Side-chain substitutions in a nanobody against a DUF2634 domain-containing protein

The target is a DUF2634 domain-containing protein from Ruminiclostridium, possibly a single domain of it. Its site combines a helical face with neighboring strands and loops, rich in aromatic and acidic residues.

Target sequence: MEIEDFVLDDHYYETEAEGVLVKIHKDSMNQNTVAYANKILDLYFYKKPEIIEYILNYCVLDFYEGNYNRDEILERLKEADIEIVNDRWGCLSWKKHDLDEHIIQVEFNDEMQLSYVSIES

Starting nanobody: QVQLVESGGGLVQAGGSLRLSCAASGATFGKLLITWFRQAPGKEREFVAAVFPPGDNPTYLPSVKGRFTISRDNAKNTVYLQMSSLKPEDTAVYYCGGARMGIRKSREEPDYWGQGTQVTVSS

Numbering is sequential along each chain and follows no antibody scheme. All structures and effects come from comparing predicted complexes, and none is measured. Each mutant is built on and compared with the working design, the best so far. Substitutions always refer to the binder.

The first mutant combines F52R and P54R in CDR2, and computed binding goes down sharply. In the starting design, F52 lies against target S115 and Y116, and P54 against target Y58. The mutant has no reliable pose, but long, charged side chains plausibly make poor replacements for rings resting on tyrosines.

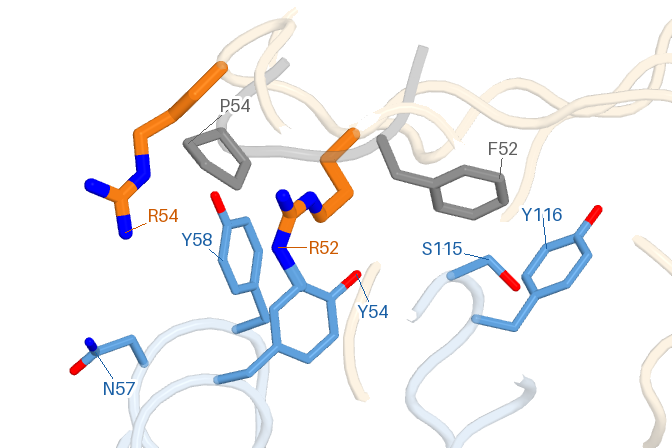
F52R and P54R near target Y54, Y58, S115 and Y116, with old side chains gray, new ones orange and target residues blue. Each close-up shows one of several predicted models, with close polar atoms joined by dashes; only those that persist from model to model count as bonds in the text.

N57L in CDR2 with G102N in CDR3 is computed to be strongly unfavorable. Binder N57 originally hydrogen-bonds to the backbone of target Q113 and L114, which a leucine side chain cannot do. G102 pairs backbone to backbone with target I119, where a side chain may be hard to accommodate. No dependable pose emerges to test either idea.

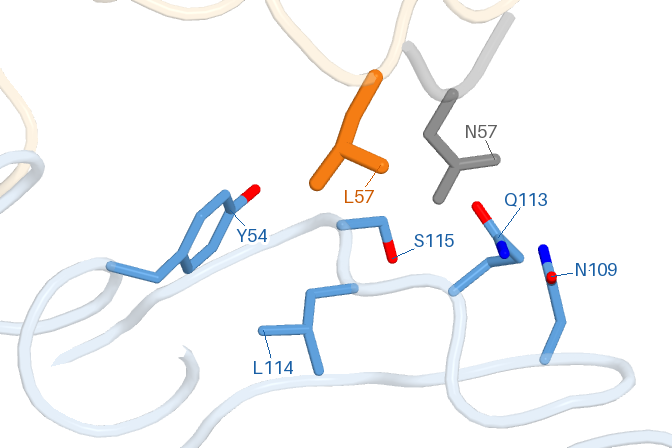
N57L beside target N109, Q113, L114 and S115.

With L33V in CDR1 and A99Q in CDR3, computed binding goes up. The shorter valine still packs against target Y116, and Q99 grazes that ring, whereas alanine had no consistent contact. Binder R104 also gains a backbone hydrogen bond with target I119, suggesting that CDR3 settles better against the strand. Both substitutions enter the working design.

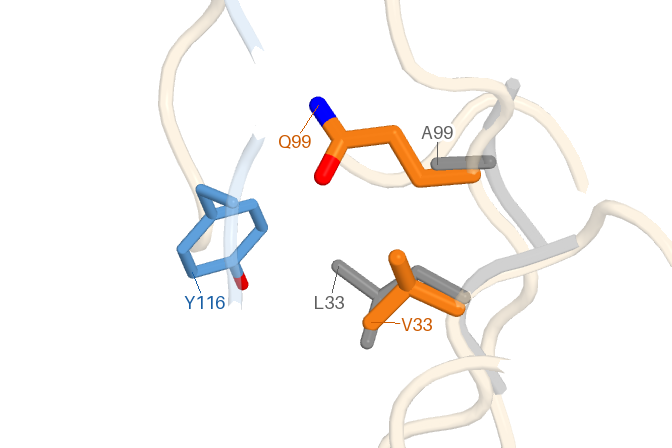
L33V and A99Q beside target Y116.

Introducing M101W and I103W into CDR3 makes computed binding go down steeply. M101 fits against target Y58, Y116 and V117, while I103 meets target F63 and I119. Tryptophan keeps the hydrophobic character but may be too bulky between helix and strand, and the complex cannot be modelled with confidence.

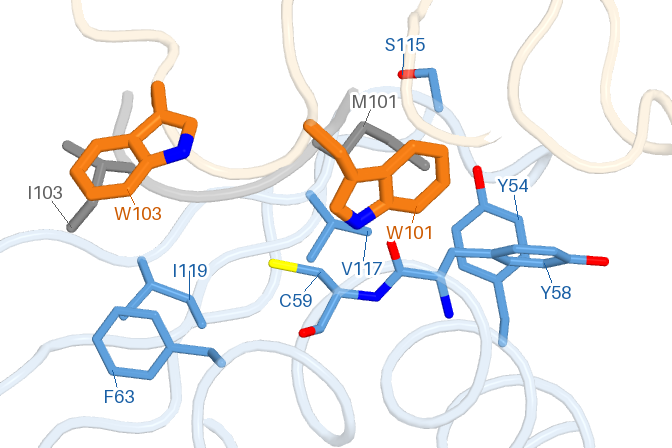
M101W and I103W among target Y58, F63, V117 and I119.

P53L in CDR2 and R100S in CDR3 are together computed to be highly unfavorable. In the working design, P53 contacts target Y58 and R100 forms a salt bridge with target D62. Serine lacks the charge for that bridge, and leucine lacks proline's backbone restraint. Either loss could matter, as the mutant's placement is uncertain.

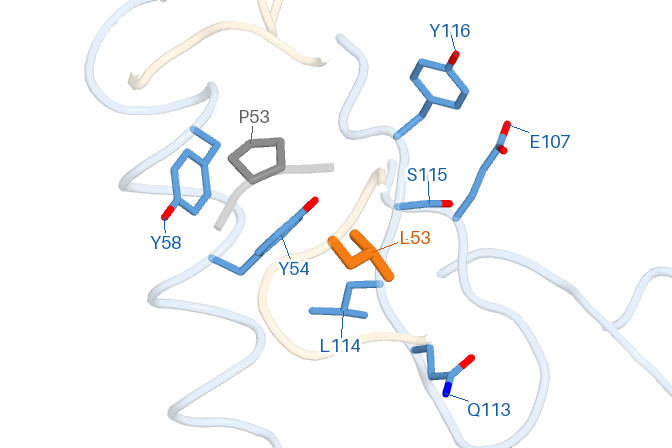
P53L laid onto the earlier design's pose, near target Y54, Y58 and Y116.

Computed binding goes down a long way with N57Y and G102L. The tyrosine exchanges asparagine's hydrogen bonds for packing against target N109, Q113, L114 and S115. L102 meets target C59 but loses the backbone bond to I119. Binder R104 loses its own bond to I119, and I103 leaves target F63 and I119. The added bulk seems to displace CDR3 from the strand.

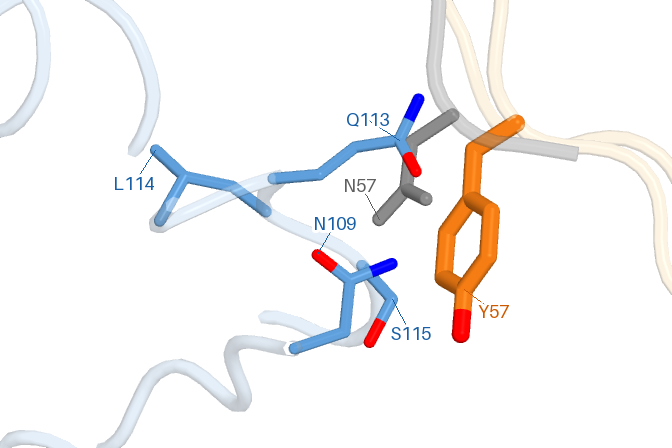
N57Y beside target N109, Q113, L114 and S115.

The next mutant pairs P53L with M101F and is computed to be very unfavorable. Both original residues lean on target Y58, and M101 also reaches Y116 and V117. A rigid phenyl ring may follow this surface less well than flexible methionine, although no trustworthy pose is available and the proline is lost too.

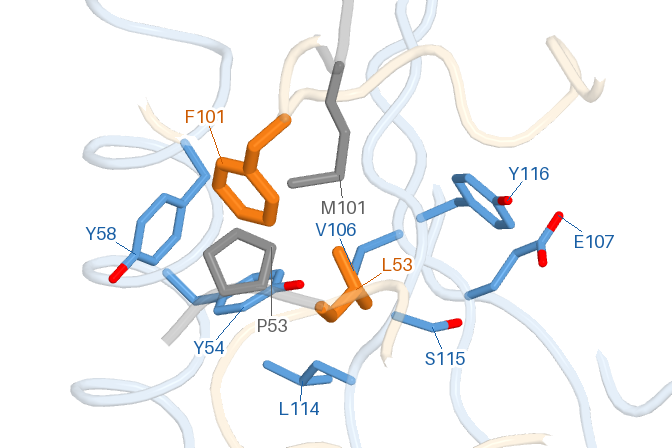
M101F and P53L laid onto the earlier design's pose, near target Y54, Y58 and Y116.

D56G in CDR2 with E109D in CDR3 is computed to be favorable. Neither position holds a consistent target contact before or after, so direct contacts do not explain the gain. Binder N57 does acquire a hydrogen bond to target N109, perhaps because the adjacent glycine loosens the loop. Removing a negative charge may also help near an acidic target. Both substitutions are carried forward.

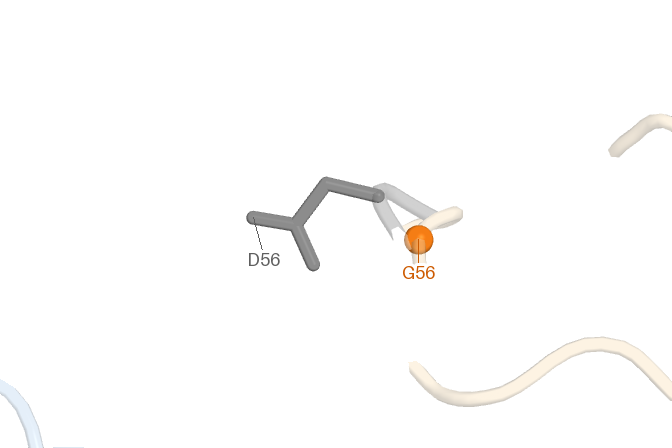
D56G, with no target residue close enough to be drawn.

When M101W accompanies R104A, computed binding goes down heavily. In the working design, R104 hydrogen-bonds to target Q105, packs and forms a salt bridge with E120, and pairs with the I119 backbone. Alanine cannot supply the side-chain interactions, and tryptophan may again crowd the methionine site. The model finds no convincing pose.

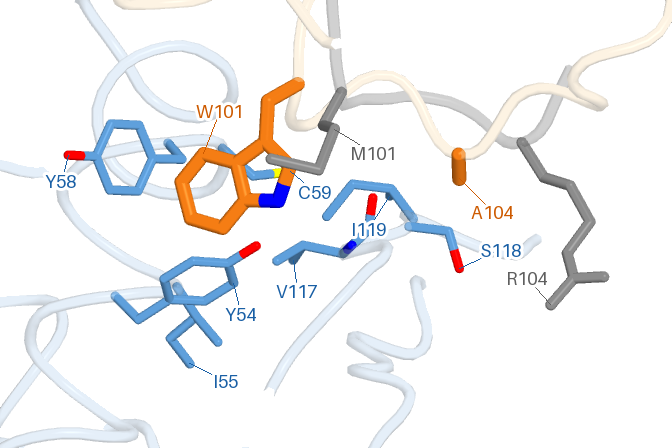
R104A and M101W laid onto the earlier design's pose, near target Y58, V117, S118 and I119.

G102T with I103N is also computed to be strongly unfavorable. Threonine puts a branched side chain where glycine bonds to the target I119 backbone, and asparagine puts a polar amide where isoleucine covers target F63 and I119. Both seem ill suited to a close, nonpolar fit, though the mutant's geometry is unresolved.

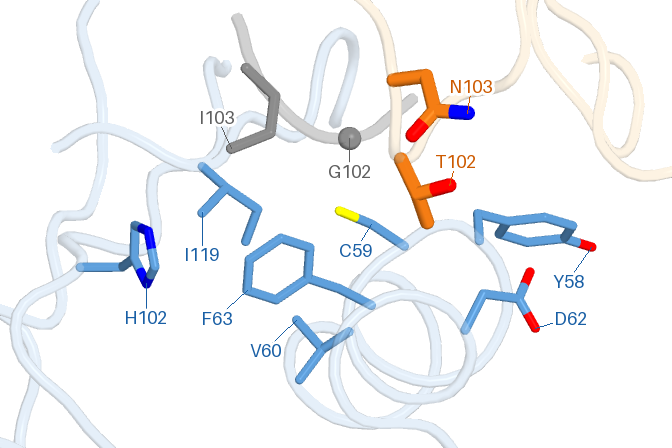
G102T and I103N laid onto the earlier design's pose, near target C59, F63 and I119.

For V33S and R107I, computed binding goes down drastically. V33 and R107 both pack against target Y116, and R107 forms a salt bridge with target E107. Serine offers less nonpolar surface and isoleucine has no charge, which may explain why no reliable complex is predicted.

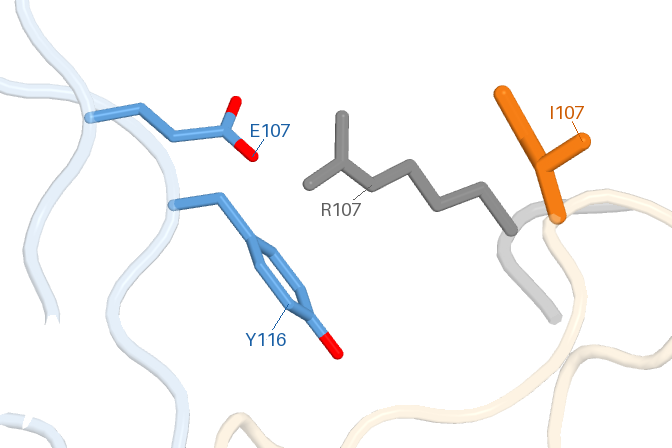
R107I beside target E107 and Y116.

Combining F52L with G102S is computed to be very unfavorable. Leucine removes the aromatic ring lying against target S115 and Y116, and even a small serine may disturb the backbone pairing with target I119. Without a credible pose, the two effects cannot be separated.

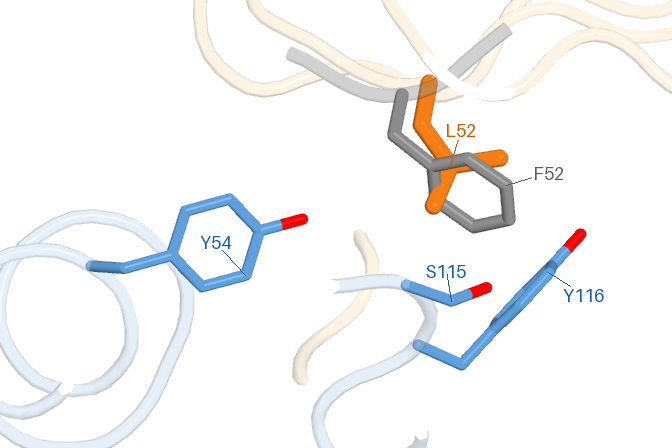
F52L beside target Y54, S115 and Y116.

Computed binding goes up with G30A, N57G and R104K. In CDR1, A30 only brushes target Y58, as glycine did. G57 gives up asparagine's side-chain contacts and bonds backbone to backbone with target L114. K104 loses the hydrogen bond to target Q105 but keeps the I119 bond and E120 salt bridge, and packs against S118.

Elsewhere, the binder's P58 backbone gains a hydrogen bond to target N109, and framework K65 gains salt bridges with target D110 and E111. Binder V33 and P54 stop packing against target Y116 and Y58, respectively. The binder appears to shift toward the acidic loop, an effect that cannot be assigned to any one substitution. All three join the working design.

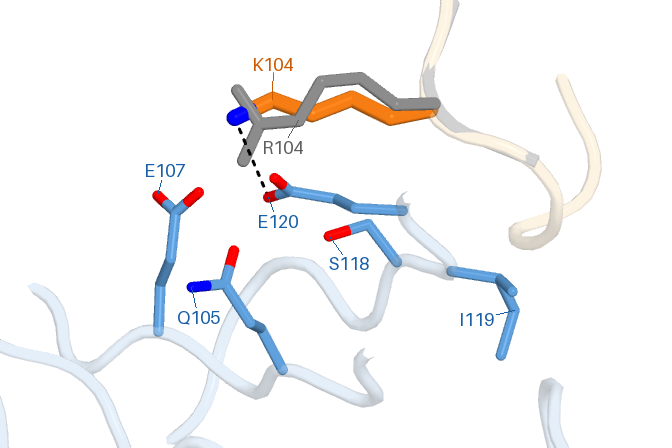
R104K beside target Q105, E107, S118, I119 and E120.

P54A, R100S and I103L are jointly computed to be highly unfavorable. The backbone of A54 hydrogen-bonds to target Y58, which proline only skimmed, and L103 still covers target F63 and I119. S100, however, loses the salt bridge with target D62. Binder P58, K65 and K104 also lose contacts with target N109, E111 and S118, respectively. The missing charge is a plausible contributor.

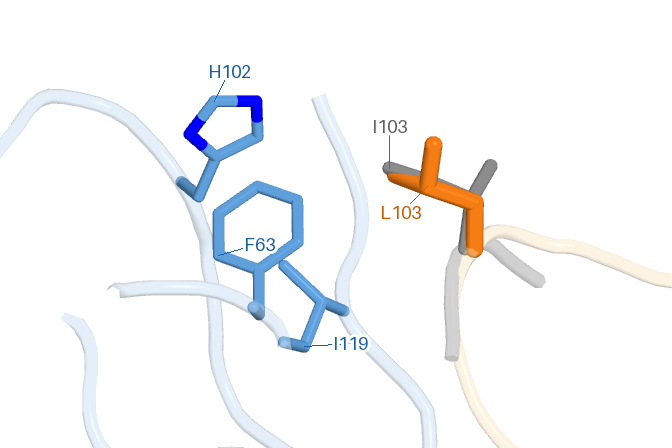
I103L beside target F63, H102 and I119.

With K31R in CDR1 and G102Q, computed binding goes down sharply. R31 keeps the salt bridge with target D62 and trades packing on Y58 for a hydrogen bond to the target N57 backbone. Q102 lightly touches target C59, D62 and F63, while both it and K104 lose their backbone bonds to I119. Binder P54 and P58 gain hydrogen bonds to target Y58 and Q113, but the links to N109 and E111 disappear. Again, a side chain at 102 seems to disrupt strand pairing.

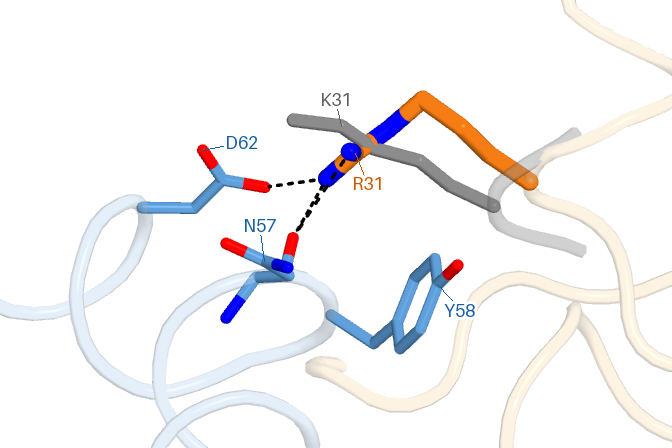
K31R beside target N57, Y58 and D62.

K31Y with R100Y is computed to be unfavorable. Y31 still packs against target Y58 and Y100 makes no lasting contact, so neither retains its salt bridge with target D62. Binder P54 and P58 again gain bonds to target Y58 and Q113, but P58 releases N109, and K65 releases D110 and E111. The lost charge pairing probably outweighs these gains.

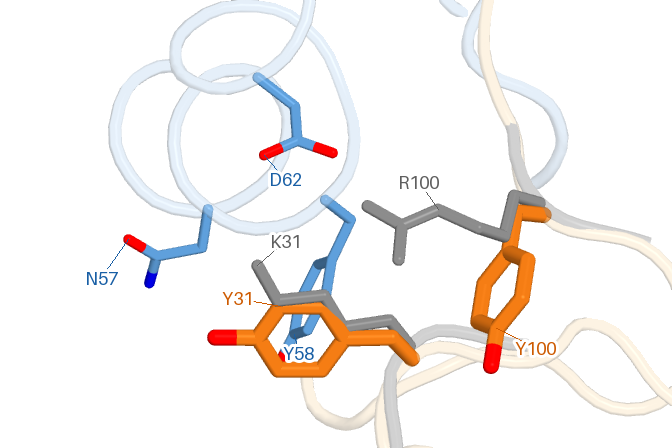
K31Y and R100Y beside target N57, Y58 and D62.

The best design overall carries G30A, L33V, D56G, N57G, A99Q, R104K and E109D. Its computed binding is far above that of the start, and its interface is predicted with confidence.

Final nanobody: QVQLVESGGGLVQAGGSLRLSCAASGATFAKLVITWFRQAPGKEREFVAAVFPPGGGPTYLPSVKGRFTISRDNAKNTVYLQMSSLKPEDTAVYYCGGQRMGIKKSREDPDYWGQGTQVTVSS

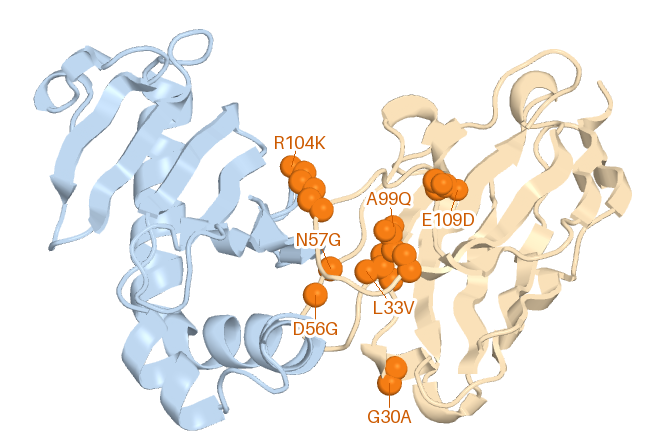
The final complex, with the target pale blue, the binder pale orange and side chains that differ from the start as orange spheres.

The predictions favor a binder whose CDR3 lies close along the target strand, with G102 and K104 bonding to the I119 backbone. Around this pairing, they favor flexible M101 against target Y58, Y116 and V117, and aliphatic I103 against F63 and I119. In CDR2, they favor aromatic F52 on target S115 and Y116, compact P53 on Y58, and G57 and P58 making backbone bonds to L114 and N109. Positive side chains suit the surrounding acids: binder K31 and R100 for target D62, K104 for E120, R107 for E107, and K65 for D110 and E111.

Because substitutions are tested only in combination, the preference at each position remains an inference. On that basis, the predictions argue against any side chain at binder position 102, aromatic bulk at 101, very large or polar residues at 103, large hydrophobic residues at 57, replacement of F52 or P53, and removal of the positive charges facing the target's acidic residues.